Designing a minibinder against a deazaflavin-dependent oxidoreductase

Let us begin with a tryptophan. It sits on a helix of our target, among phenylalanines, leucines and a tyrosine that make a long, oily surface with positive charges at one end. The target is a nitroreductase family deazaflavin-dependent oxidoreductase from unclassified Gammaproteobacteria.

Here is its sequence: MSDFKSRRSDFIIFAHCLYLICGASNIKLITSIDMYPWRKPELFKPLIKSLNRFHIWIYEKYDGRFIGQYNGLPFCLMKVRGRKTGNIITIALLTIPHGDDYILVASQGGAKTNPLWYYNLKENPEIEMQVFSDTFKMRTKELSSDEKNELWPSIIEAYPGYENYQKVTNRNIPVFICKRI

And here is our starting binder, 64 residues in three helices: DELFEFFEMLSKDDEFAEEFKKFLKKVKKYFRGVENSKLSKEDKEEVKAAVLTAVFFFLFGSKT

Predicted complex (target, then binder):
Amino acid sequence: MSDFKSRRSDFIIFAHCLYLICGASNIKLITSIDMYPWRKPELFKPLIKSLNRFHIWIYEKYDGRFIGQYNGLPFCLMKVRGRKTGNIITIALLTIPHGDDYILVASQGGAKTNPLWYYNLKENPEIEMQVFSDTFKMRTKELSSDEKNELWPSIIEAYPGYENYQKVTNRNIPVFICKRI
Amino acid sequence: DELFEFFEMLSKDDEFAEEFKKFLKKVKKYFRGVENSKLSKEDKEEVKAAVLTAVFFFLFGSKT
């Protein structure tokens, strides 16, 4: 009883913080100068890395039953060949379903640089993608500016946060379409 | 329902429990860093609450 109740209380509070940190538009607010452990990357980065590792493990093993979606959008697991090492890298990403295809947005929460997986996809566009219990072989393509402009209204309708991310960065946020092969 | 299934798996599946325990160990290490920081008592509690809240929503955030 006591152990179970104590763990349940801890779990209820847990998600708000990393939601703001890992998948939220307000990451700059969390990194304020007054939050000492926030400024110590040797503590913060291992926490985020551990969360990402747990997310991938639980998603893969339980077909996305846990941490499988956010704001109505599915997470997927993308397996892509690393451009530098040649090793397969697994990444948990939000995706926007588009017919039989899937859209990936390289927003990185509005960061100034593209995520590392962007460069891996540019070099190695054939991937494996797991969406819940389904696993697909896919070929990815970065949308041209015209293609992105055509789809962007539907993308921000699905996740309004991408509009804010684009406003806070000078880079043109890349968008990929993933098609089954 | 997802919360109930999560707790059920913690009690039934040792691998599930061990993987989650590894993650909680990193959360505990982070909290020790906050406690040992120069932050005010109020700021320490706010940071810890924010981190726990984010983890909970990450684990159990649902579509509605």

Every structure and every verdict on binding here comes from computation, and nothing has been measured.

That tryptophan is the target's Trp57, and the binder's second helix lies against it, running from Lys61 and Tyr62 down to Leu43. The first helix covers the target's Arg65 and Phe66, while the third reaches its Leu51, His55 and Ile67. We compare each candidate with the baseline, the best design so far, and every mutation is in the binder.

1. Binding to the target under Phe16 to Leu, Val47 to Leu and Phe57 to Lys is predicted to improve. Leu16 keeps the target's Trp57, Ile58 and Tyr62, and trades Phe66 for Phe54. Leu47 reaches the target's Tyr36 and Pro37, where valine only grazed Met35, while Lys57 gives up the target's Ala15. The binder moves, and its Asp13 gains a salt bridge to the target's Lys61. The leucines may fit better, but we cannot divide the credit. This becomes the baseline.

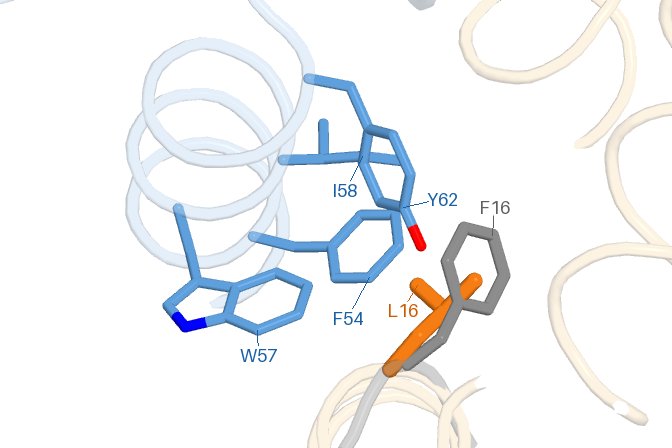
Phe16 to Leu beside the target's Phe54, Trp57, Ile58 and Tyr62, with the old binder laid onto the new pose, the old side chain gray, the new one orange and target residues blue. Each close-up shows one of several predicted models, with close polar atoms joined by dashes; the description keeps to bonds found in a majority of the models.

2. When Tyr30 to Asn, Phe58 to Tyr and Thr64 to Val are applied, the modelled grip on the target weakens. Tyr30 lay across the target's Leu43, Phe44 and Leu47, whereas asparagine offers only a hydrogen bond to the Leu43 backbone. Tyr58 hydrogen-bonds to the target's Asn52 and His55 but leaves Ile67, and position 64 stays marginal. Uncovering the oily patch by position 30 is a plausible cost. We keep the baseline.

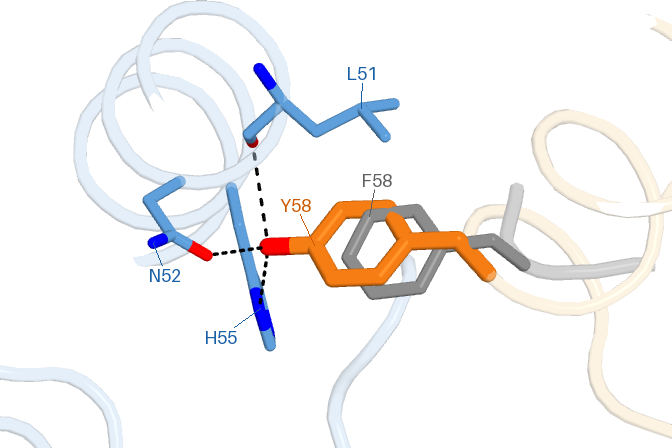
Phe58 to Tyr with the target's Leu51, Asn52 and His55, the old binder overlaid on the new pose.

3. If we introduce Lys26 to Arg, Glu46 to Arg and Phe58 to Trp, we expect roughly steady binding. Arg26 still touches the target's Ser50 but comes close to its Arg53, a like charge. Arg46 stays at the fringe, and Trp58 keeps the target's Leu51 and His55 without Ile67. The binder's Val51 picks up the target's Leu47, so gains and losses may cancel. The baseline stands.

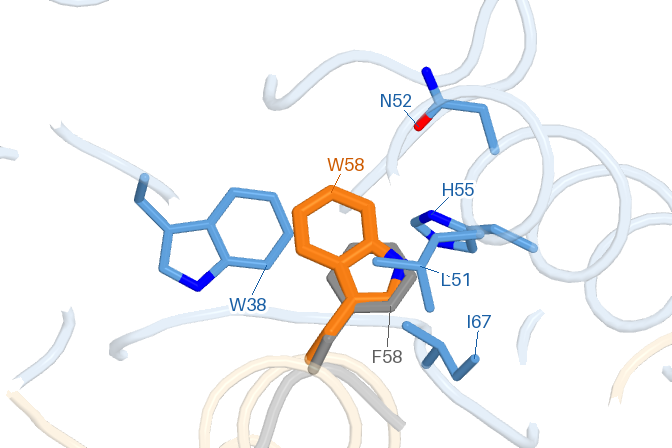
Phe58 to Trp among the target's Trp38, Leu51, Asn52, His55 and Ile67, the old binder overlaid on the new pose.

4. The candidate with Leu16 to Ile, Phe23 to Leu and Phe58 to Met shows a large loss in predicted affinity. No reliable placement emerges, so we have only the old contacts to reason from. All three residues sat in the hydrophobic center, with Phe23 against the target's Ser50, Leu51 and Phe54. Removing two rings while adding a branch near the backbone at position 16 may spoil the fit. We discard these mutations.

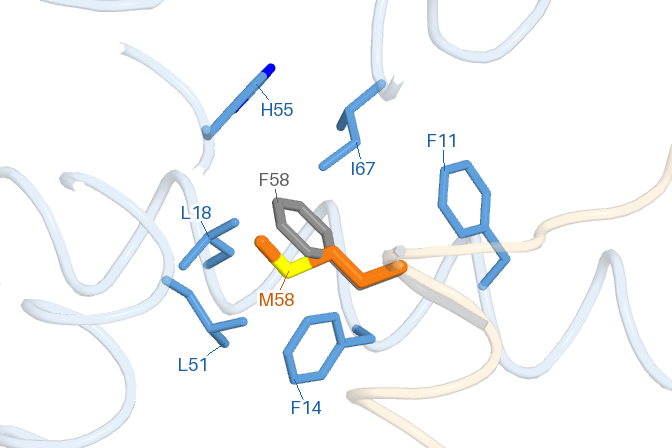
Phe58 to Met, with the variant laid onto the earlier pose among the target's Phe11, Phe14, Leu18, Leu51, His55 and Ile67.

5. Under Glu19 to Met and Phe58 to Trp, predicted binding is impaired. Met19 rests on the target's Trp57, as glutamate did. Trp58 now adds the target's Ile33 and Phe54 and hydrogen-bonds to His55. Yet the binder moves, its Leu16 leaving the target's Phe54 and its Phe23 leaving Ser50. A residue can collect contacts while the design as a whole suffers, though we cannot say which mutation is responsible. The baseline remains.

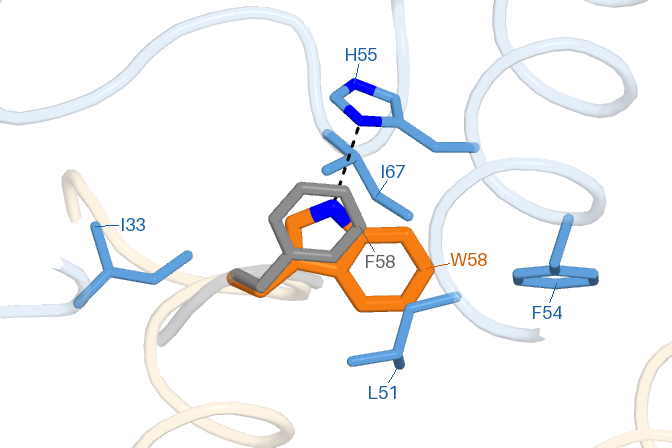
Phe58 to Trp with the target's Ile33, Leu51, Phe54, His55 and Ile67, the old binder overlaid on the new pose.

6. When Tyr30 to Trp, Val34 to Glu and Phe58 to Trp are applied, predicted binding persists about unchanged. Trp30 covers the target's Leu43, Pro46 and Leu47 and hydrogen-bonds to the Leu43 backbone, but leaves Phe44. Glu34 loses a faint touch on that same leucine, and Trp58 holds the target's Leu51 and His55 without Ile67. The larger rings seem to be accommodated with no net benefit, so we carry nothing forward.

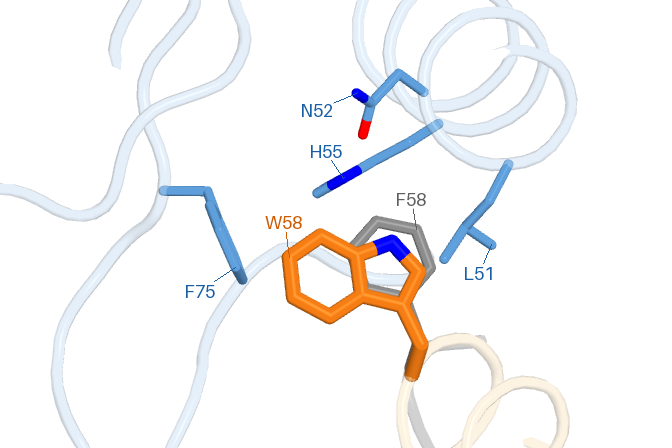
Phe58 to Trp near the target's Leu51, Asn52, His55 and Phe75, the old binder overlaid on the new pose.

7. If we introduce Phe4 to Gln and Phe58 to Tyr, we see tighter modelled binding. Position 4 makes no lasting contact either way. Tyr58 gives up the target's Ile67 but stays against Leu51 and His55, hydrogen-bonding to the histidine. As the binder resettles, its Phe7, Lys21 and Leu24 meet the target's Ala15, Phe11 and Phe14, respectively. Recall that candidate 2 had this same tyrosine, which suggests that its companions or the resulting orientation matter. This is our new baseline.

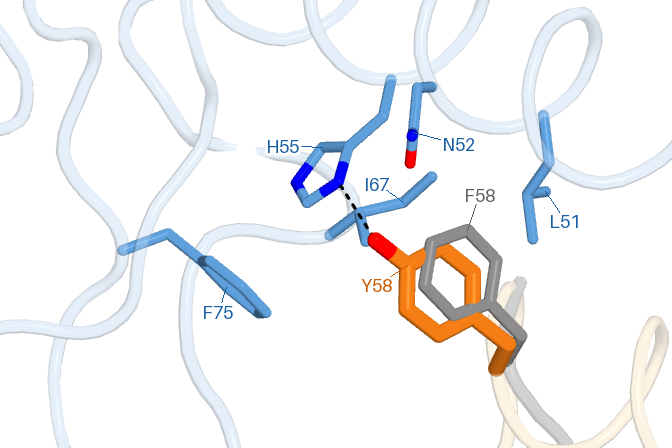
Phe58 to Tyr with the target's Leu51, Asn52, His55, Ile67 and Phe75, the old binder overlaid on the new pose.

8. The candidate with Glu2 to Lys, Ala54 to Gly and Val55 to Ile gains predicted affinity. Glu2 touched the target's Phe66 and hydrogen-bonded to the Ile67 backbone, while Lys2 bonds to the Arg65 backbone instead. Gly54 stays off the target, and Ile55, like valine, only brushes its Leu47. The binder's Met9 gains the target's Phe66. These small exchanges do not clearly explain the result, but we adopt all three mutations.

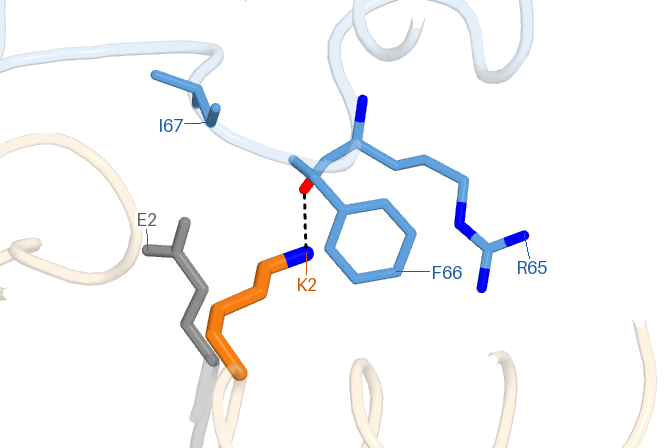
Glu2 to Lys beside the target's Arg65, Phe66 and Ile67.

9. Binding under Gly61 to Asp alone is predicted to improve, and here we can credit a single mutation. The glycine had no consistent contact, and the aspartate merely grazes the target's Tyr36. However, the binder repositions, bringing its Leu16 against the target's Tyr62, its Tyr30 against Pro46 and its Thr53 against Ile33. Aspartate is less flexible than glycine, so it may act indirectly by shaping the binder's terminal loop. It joins the baseline.

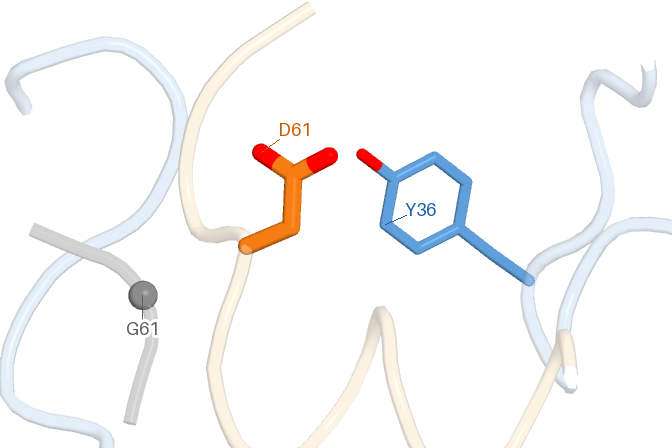
Gly61 to Asp near the target's Tyr36.

10. When Asp14 to Pro and Ala50 to Ser are applied, the hold on the target should stay much the same. Position 14, at the start of the second helix, engages nothing in either form. Ser50 settles against the target's Met35, which alanine only brushed, while the binder's Ser62 loses the target's Gln69. These look like minor trades, and the baseline is unchanged.

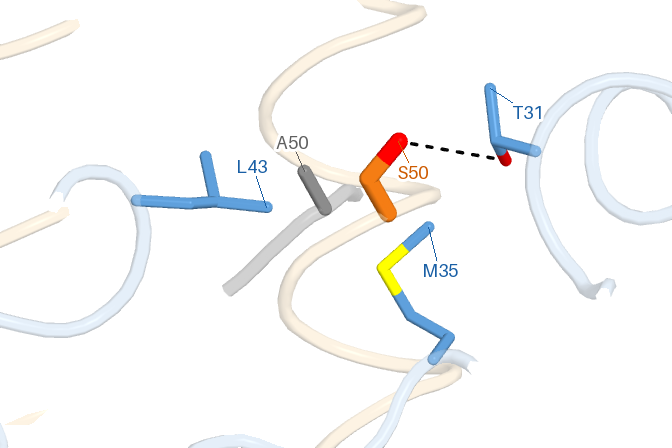
Ala50 to Ser with the target's Thr31, Met35 and Leu43.

11. If we introduce Phe7 to Leu, Met9 to Ala, Tyr30 to Leu and Leu59 to Met, we expect tighter binding. Leu7 lets go of the target's Phe14 and Leu18, while little Ala9 still touches its Tyr62 and Phe66. Leu30 exchanges a backbone hydrogen bond and the target's Pro46 and Leu47 for nonpolar contact with Leu43 and Phe44. Met59 moves from the target's Phe54 to Ile67. The binder's Phe23 and Lys26 now cover the target's Leu47, and its Tyr58 reaches Phe75. Smaller side chains may let the helices seat better, though no mutation is tested alone. All four enter the baseline.

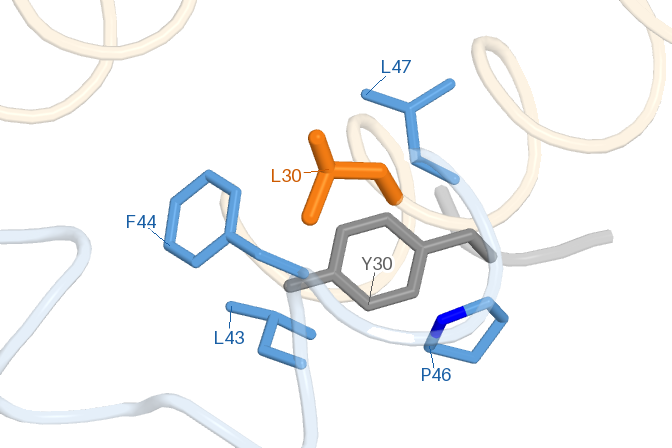
Tyr30 to Leu beside the target's Leu43, Phe44, Pro46 and Leu47.

12. The candidate with Lys12 to Glu, Gly33 to Ala and Ser37 to Thr shows essentially no change in predicted affinity. Positions 12 and 37 remain clear of the target. Ala33 adds a methyl group against the target's Leu43, apparently too little to matter. We stay with the baseline.

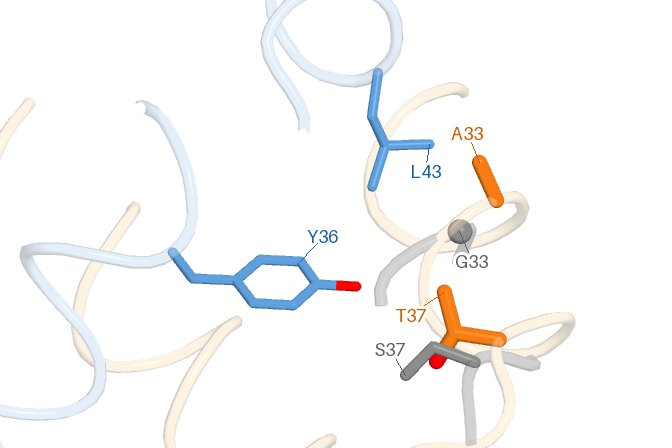
Gly33 to Ala and Ser37 to Thr, shown with the target's Tyr36 and Leu43.

13. Under Leu3 to Trp, Glu19 to Asp, Val51 to Leu and Phe56 to Leu, predicted binding is severely impaired. The binder takes up a different placement. Asp19 forms a salt bridge with the target's Arg53, abandoning the Phe54 and Trp57 that glutamate covered. Trp3 finds the target's Ile13 and Cys17, Leu51 presses on its Phe44, and Leu56 trades its Leu18 for Ala15. The new contacts evidently do not make up for the old arrangement, and we drop these mutations.

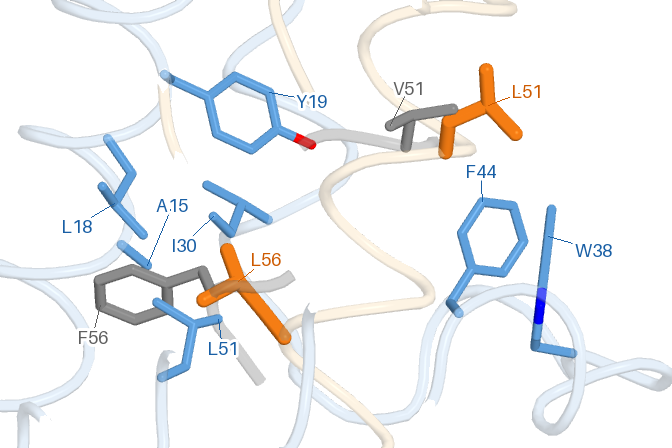
Phe56 to Leu and Val51 to Leu among the target's Ala15, Leu18, Tyr19, Ile30, Trp38, Phe44 and Leu51, the old binder overlaid on the new pose.

14. When Glu15 to Asp, Leu24 to Ile and Gly33 to Ala are applied, modelled binding stays about level. The shorter Asp15 keeps the target's Trp57 but loses the salt bridge to Lys61. The binder's Asp14 gains one with the target's Arg7, perhaps in compensation. Position 24 is out of contact, and Ala33 just skims the target's Leu43. The baseline holds.

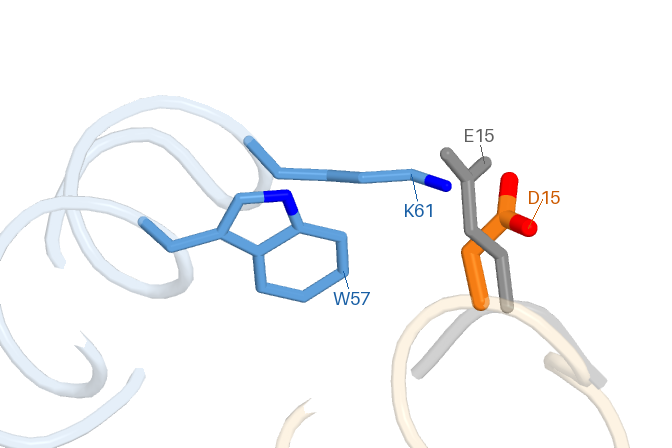
Glu15 to Asp with the target's Trp57 and Lys61.

15. If we introduce Lys26 to Arg, Glu42 to Asp and Leu52 to Ser, we expect similar binding. Arg26 adds the target's Pro46 to the Leu47 and Ser50 that lysine touched, and position 42 stays away from the interface. Ser52 exchanges the target's Phe14 and Leu18 for Ile21, while the binder's Asp14 again pairs with the target's Arg7. This edge appears forgiving, but we have no reason to replace the baseline.

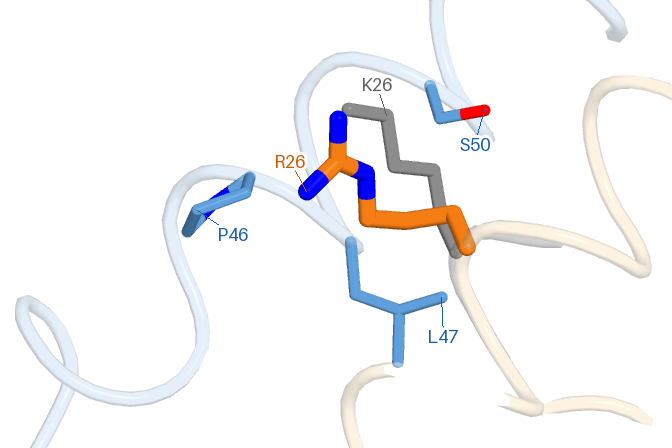
Lys26 to Arg beside the target's Pro46, Leu47 and Ser50.

Our best design is therefore candidate 11, which also carries the mutations of candidates 1, 7, 8 and 9. Its interface is modelled with confidence, and it is predicted to bind far better than the starting design.

Here is its sequence: DKLQEFLEALSKDDELAEEFKKFLKKVKKLFRGVENSKLSKEDKEELKAAVLTGIFKYMFDSKT

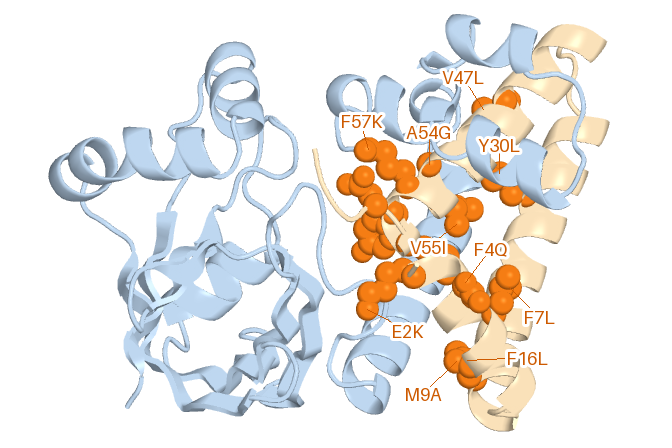
The final complex, with the target pale blue, the binder pale orange and side chains that differ from the start as orange spheres.

So what does this target want? The predictions favor a continuous hydrophobic face, with the binder's Phe6, Leu16, Phe20 and Phe23 covering the target from Leu47 through Phe54 and Trp57 to Phe66. Alanine suffices at position 9, and position 30 suits a residue with nonpolar bulk, here leucine against the target's Leu43 and Phe44. At position 58 they favor a ring, here a tyrosine that lies on the target's Leu51 and hydrogen-bonds to His55, with the binder's Met59 covering Ile67 nearby.

Around the rim, they favor acids: the binder's Glu5 by the target's Arg65, Asp13 and Glu15 by its Lys61, and Glu19 along its Trp57. The binder's Asp61 has the clearest individual support, and ends up against the target's Tyr70, hydrogen-bonded to the Asn71 backbone.

As for what to avoid, the evidence comes from combined mutations and is tentative. The predictions discourage reshaping binder positions 16, 23 and 58 together, putting a small polar residue at 30, or replacing Glu19. Tryptophan at 58 never brings a predicted gain, and a new hydrogen bond or salt bridge seems a poor exchange for uncovering the target's oily surface.